Client: A tyrosine on one of the target's loops stands out at this site. The target is a DUF3088 domain-containing protein from Bacteroidota, and the design is a 92-residue minibinder.

Target sequence: MIQLFLLNPDFIDPKADKNGTVYYCPDCAIIEGILSYYPELRKELDIVYVDFETPRTGIVALIGEENQGSPVVIISKEETHNVDVSYFTAYGDVLFINSTTLIAKFLSEKYNVGLMHP

Starting binder: GEEELRELRRRLRRLERRFEEVERLFREVEGKVSEEERNFFAGLVRVLSRRLRRVRRLVAEGDTSSSARSRAENLRNELRQSLRLLRRARAA

Here is the predicted structure of the unmutated complex.
């Protein structure tokens, strides 16, 4: 099954400020917007929400400590039947894309939903 | 520290070379692909340019945090993925 990792919103980032400001990830918000427009996608994806704080253990276990960015789409090399993974990055037993733009393109092409406006 | 910053500077130079390659391939394919594909790639190049400027800024500020390193690695993967798409478009 194709996995989509997203950050939980409403996190605090001490490196951004010391005042306890509550943030969300703008890139994850874009993907959430796609899921909101096309809610049928939620049935096609294993959507996993992770906390902002590192280590993001579920992501690290699959694609390593330096690839903890979100959003990220991950697929097992054994499950690529009928999935165009020609541009994905290989890591161990999986392939991934960690570009919001390319994730949107992937969702549009795989599931025949609207294309992100240029 | 100082060693970590030197490593990030090396990674930044590699990112810049990869982005230059993305730009070259885009120019090669932009007249060959459909208008829809050209617009997609043009948008992709703009996003990559913006992300490269972000990493460049972090390096200039001396930010060697795990967050800064993760942004650089994320961009490295984005550039590689983008190059694969552009090469595929060129070959089509």

How do they meet?

Consultant: The binder's third helix runs past that tyrosine, the target's Tyr87, while its second lies against the target's Thr101 and Leu102. All structures and binding outcomes here are computer predictions, not measurements. Each step is compared with the parent sequence, meaning the best design so far.

Client: What happens to binding if we go with Q81N?

Consultant: Predicted binding gets much weaker. The binder's Gln81, on helix 3, rests against the target's Tyr87, Ile97 and Leu102 and hydrogen-bonds to Thr89, Asn98 and the Phe96 backbone. Asparagine gives no reliable pose, perhaps because its shorter arm cannot reach those partners.

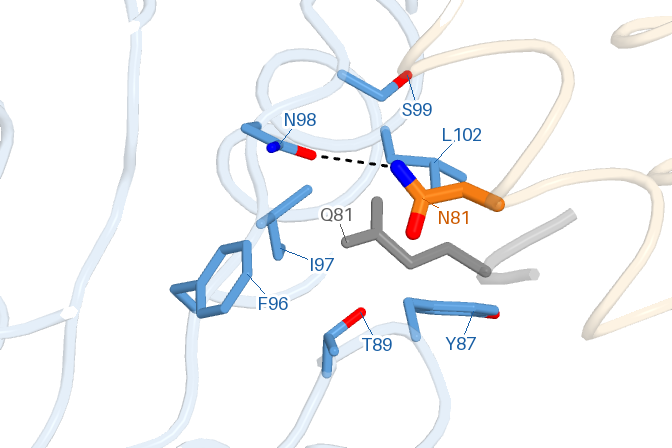
Q81N near the target's Tyr87, Thr89 and Asn98, with the old side chain gray, the new one orange and target residues blue. These views use one predicted model apiece and draw its polar contacts as dashes; the text follows the consensus of the predictions, so the two can differ.

Client: Quick sanity check on Q81E: gain, loss, or wash?

Consultant: A large predicted loss. The binder sits differently, and its Glu81 finds no lasting partner. Glutamate has glutamine's length but is charged and cannot donate hydrogen bonds, so the amide probably matters as well as the reach.

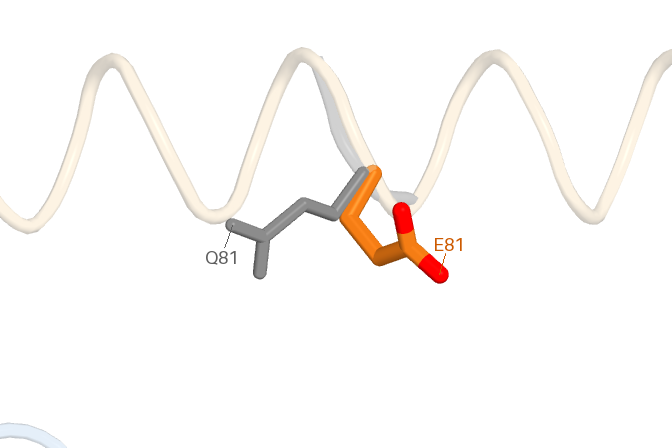
Q81E, with the old binder laid onto the new pose and no target residue close enough to draw.

Client: Does the R69K variant still hold onto the target as well as before?

Consultant: Yes, about as well in the model. Arg69 on helix 3 only grazes the target's Glu66, and lysine makes no consistent contact, so little seems at stake. Arginine stays.

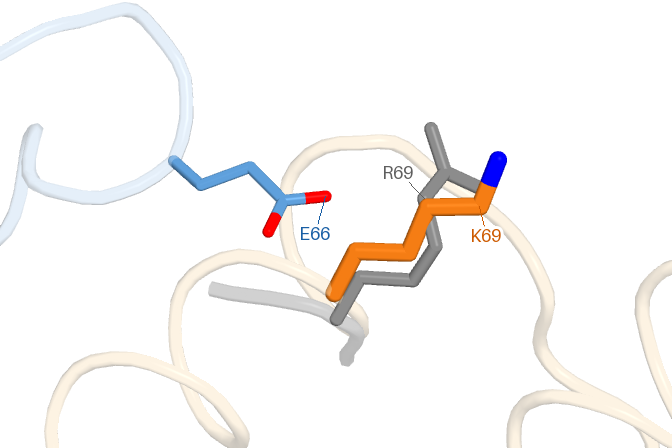
R69K near the target's Glu66.

Client: After N77K, does the binder bind more or less avidly?

Consultant: Far less avidly, the prediction says. Asn77 on helix 3 hydrogen-bonds to the target's Asn67 and leans on Phe96. Lysine leaves the placement uncertain; a long, charged chain may not fit where a compact amide does.

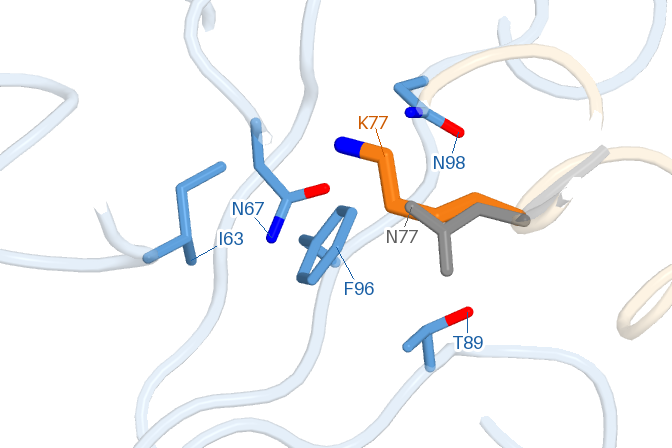
N77K laid onto the earlier pose, near the target's Asn67 and Phe96.

Client: Does the binder attach better after E73V?

Consultant: Yes, it is predicted to attach better. Glu73 on helix 3 presses against the target's Glu66, pairing negative charges. Valine keeps the contact without the charge, and the binder's Arg76 gains a salt bridge to Glu66. Relieved repulsion is a likely explanation. E73V enters the parent sequence.

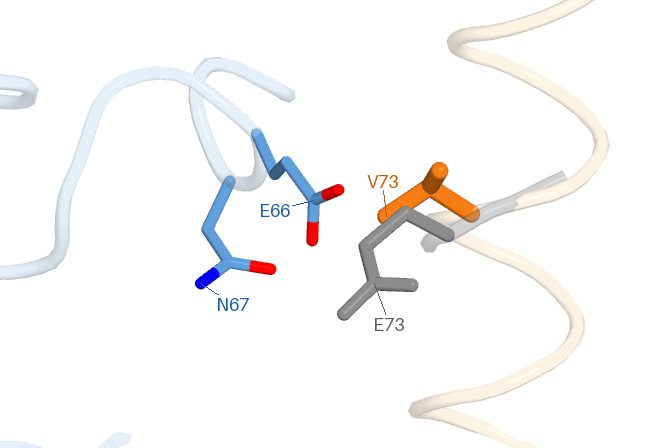
E73V beside the target's Glu66 and Asn67.

Client: Does R88H give better affinity than the parent sequence has?

Consultant: No, poorer predicted affinity. Arg88 on helix 3 forms a salt bridge with the target's Asp84 and a hydrogen bond with Ser86, though it lies near the positive Lys105. The shorter, mostly neutral histidine just brushes Ser86. Those bonds apparently outweigh the repulsion.

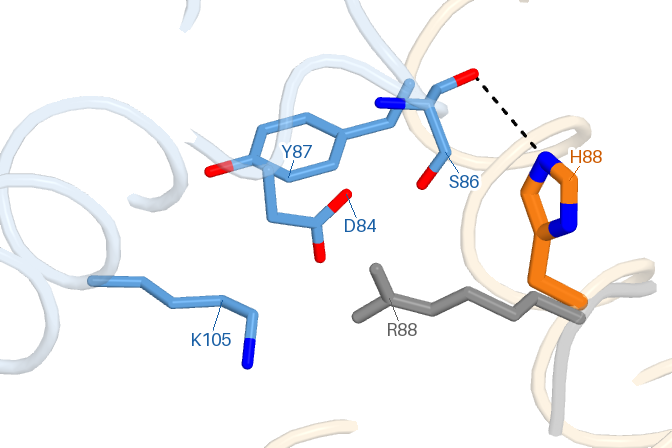
R88H near the target's Asp84, Ser86 and Lys105.

Client: What does R84N do to binding?

Consultant: It weakens it in the model. The binder's Arg84, on helix 3, lies against the target's Tyr87 and hydrogen-bonds to the Phe88 backbone. Asparagine keeps the ring contact but loses that bond. A new bond from the binder's Gln81 to the target's Asn98 backbone does not appear to compensate.

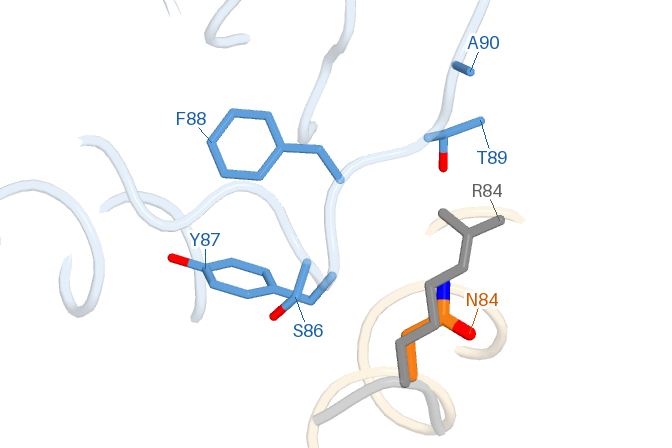
R84N beside the target's Tyr87 and Phe88.

Client: Is E78L a gain, a loss, or a wash?

Consultant: A heavy predicted loss. Glu78 on helix 3 sits against the target's Ser99. With leucine the pose changes, and the new side chain meets the target's Phe11 and Val22. A greasy residue here may favor a different patch over the polar one.

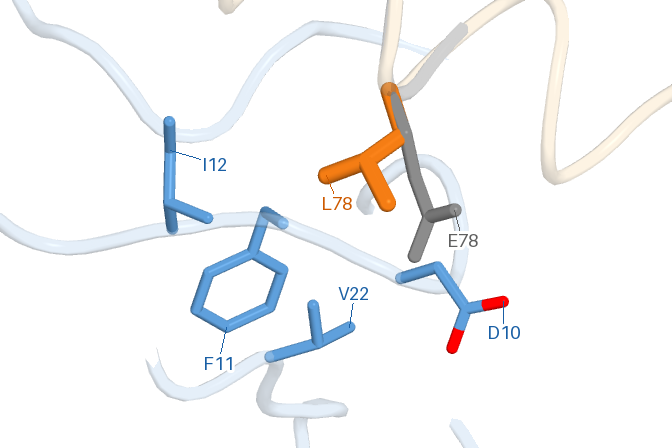
E78L near the target's Phe11 and Val22, with the old binder laid onto the new pose.

Client: Does the L44A variant hold on as well as before?

Consultant: No, its computed grip is much weaker. Leu44 on helix 2 nestles against the target's Thr101 and Leu102, while alanine scarcely reaches Thr101, presumably leaving a gap. The binder's Gln81 again picks up the target's Asn98 backbone, without rescuing the design.

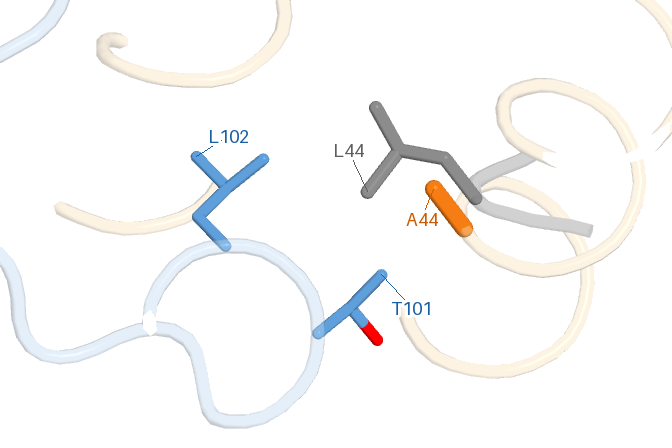
L44A facing the target's Thr101 and Leu102.

Client: Is binding more or less avid after L85N?

Consultant: Much less avid, by the prediction. Leu85 on helix 3 fits against the target's Tyr87 and Lys105, and asparagine yields no dependable pose. An aromatic ring and lysine's carbon stem probably suit a hydrophobic neighbor better than a polar amide.

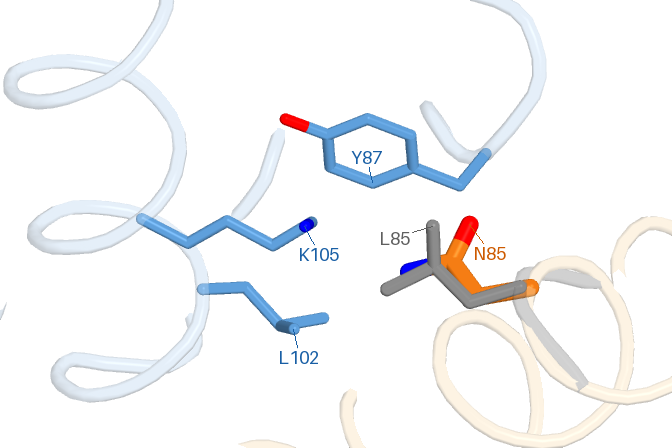
L85N laid onto the earlier pose, near the target's Tyr87, Leu102 and Lys105.

Client: After R11K, does the binder attach better?

Consultant: No, it is expected to attach about as before. Arg11 on helix 1 forms a salt bridge with the target's Glu66 in the starting design, but only skims it in the present parent sequence. Lysine keeps the charge without a stable contact. Arginine is retained.

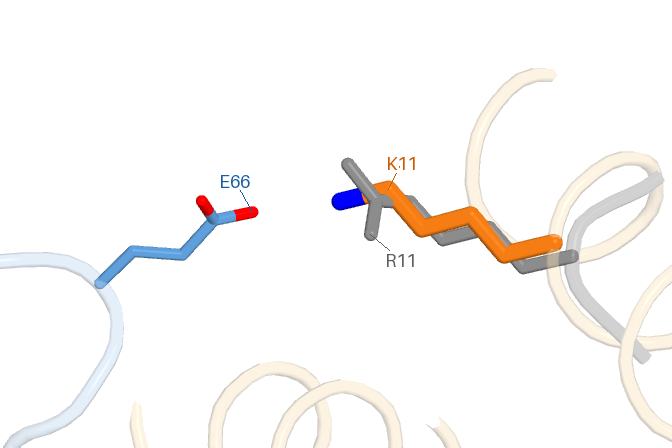
R11K near the target's Glu66.

Client: Does R84Y beat the parent sequence on affinity?

Consultant: No, predicted affinity is far poorer. Arginine's contacts with the target's Tyr87 and Phe88 backbone give way to an unresolved pose. A bulky, rigid ring may be unable to follow the slender arginine's path.

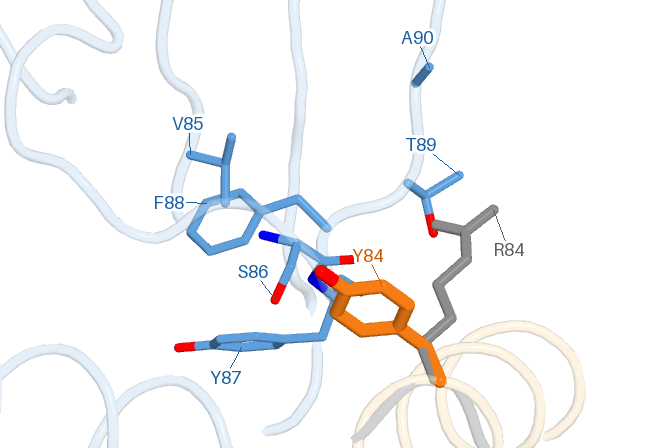
R84Y laid onto the earlier pose, beside the target's Tyr87 and Phe88.

Client: What happens with Q81N now that the parent sequence carries Val73?

Consultant: Predicted binding again drops sharply. Gln81 still bonds to the target's Thr89, Asn98 and Phe96 backbone and touches Ile97, while asparagine again gives no trustworthy pose. Val73 apparently cannot make up for the shorter reach.

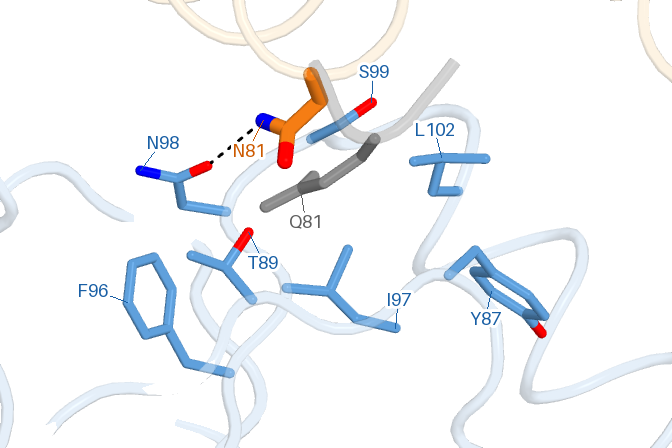
Q81N in the Val73 background, near the target's Thr89, Phe96, Ile97 and Asn98.

Client: And R84E: gain, loss, or wash?

Consultant: A large computed loss. Glutamate still touches the target's Tyr87 but loses the Phe88 backbone bond, and it is no help overall that the binder's Arg88 no longer sits near the target's Lys105. With asparagine and tyrosine also faring worse, this position seems to need a long, flexible hydrogen-bond donor.

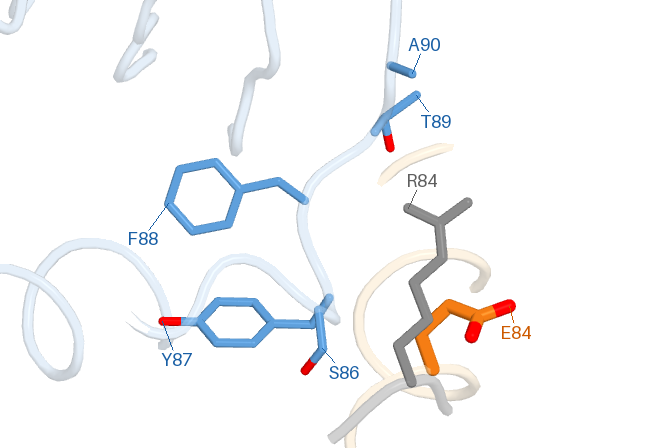
R84E beside the target's Tyr87 and Phe88.

Client: Does the R46H variant keep its hold on the target?

Consultant: No, it is predicted to hold on far less well. Arg46 on helix 2 makes only glancing contact with the target's Pro118, yet histidine leaves no convincing pose. The contacts don't explain so large an effect.

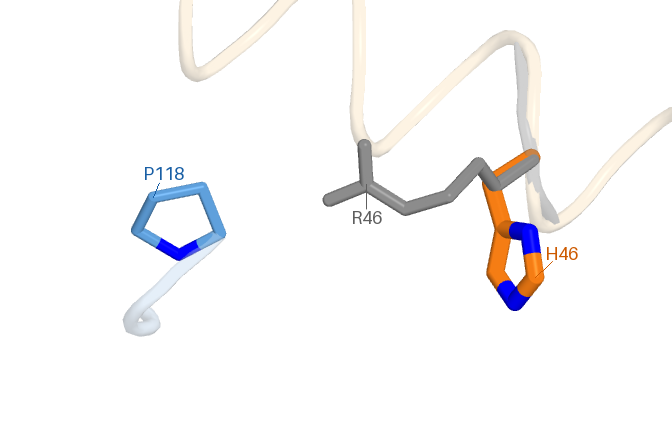
R46H laid onto the earlier pose, near the target's Pro118.

Client: Does L44I make the binder more or less avid?

Consultant: Far less avid in the model. Leucine's close fit with the target's Thr101 and Leu102 becomes a faint touch. Isoleucine is the same size but branches nearer the backbone. Taken with the alanine result, this suggests that both bulk and shape count.

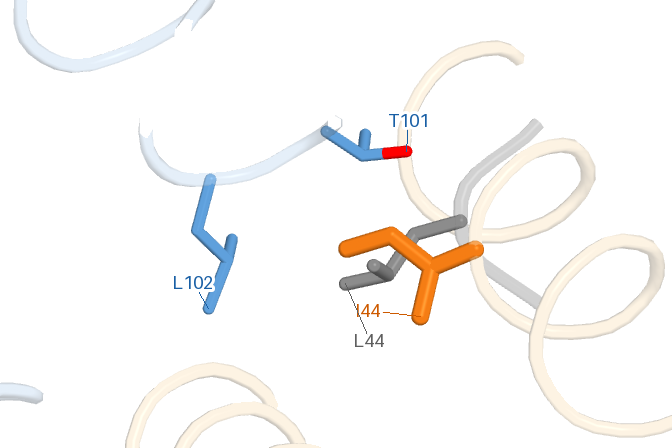
L44I facing the target's Thr101 and Leu102.

Client: With E36V, does the binder attach better than before?

Consultant: Yes, the predicted attachment improves. Glu36 on helix 2 rests on the target's Leu115. Valine hardly touches it, and the binder's Arg76 loses its salt bridge to the target's Glu66. Removing a charge beside a hydrophobic residue might help, but the contacts don't account for the gain. E36V is carried forward.

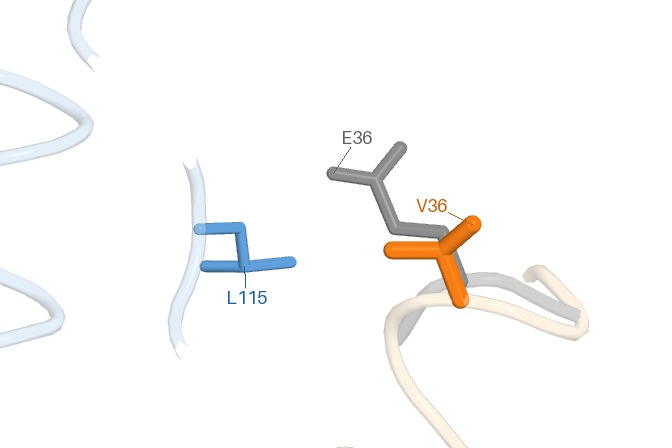
E36V near the target's Leu115.

Client: Which design comes out best overall?

Consultant: The one combining E73V and E36V. It is predicted to bind far better than the start, with a confidently modelled interface, in which the binder's Arg11 again forms a salt bridge with the target's Glu66.

Final binder: GEEELRELRRRLRRLERRFEEVERLFREVEGKVSEVERNFFAGLVRVLSRRLRRVRRLVAEGDTSSSARSRAVNLRNELRQSLRLLRRARAA

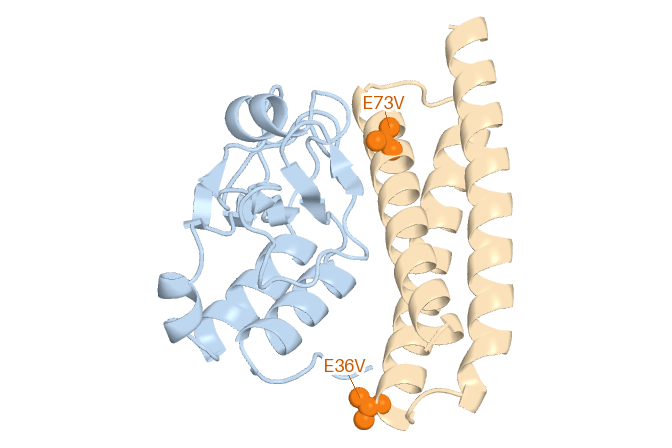
The final complex, with the target pale blue, the binder pale orange and the side chains changed from the start as orange spheres.

Client: So what does this target want from a binder?

Consultant: The predictions favor a precise polar fit along helix 3: Gln81 reaching the target's Thr89, Asn98 and Phe96 backbone, Asn77 meeting Asn67, and Glu78 against Ser99. They favor long, positive donors at binder positions 84 and 88, for the target's Phe88 backbone and Asp84 respectively.

Hydrophobic contact comes from the binder's Leu85, against the target's Tyr87 and Lys105, and Leu44, against Thr101 and Leu102. The binder's Phe40, Asn39 and Arg51 also make contact, but are untested.

At binder positions 36 and 73, the predictions prefer valine to glutamate, while 11 and 69 tolerate lysine. They argue against an acid facing the target's Glu66, and, on the binder, against shortening or charging Gln81, lysine at 77, leucine at 78, shrinking or reshaping Leu44, and a polar residue at 85. They also favor keeping the binder's Arg46, however slight its contact looks.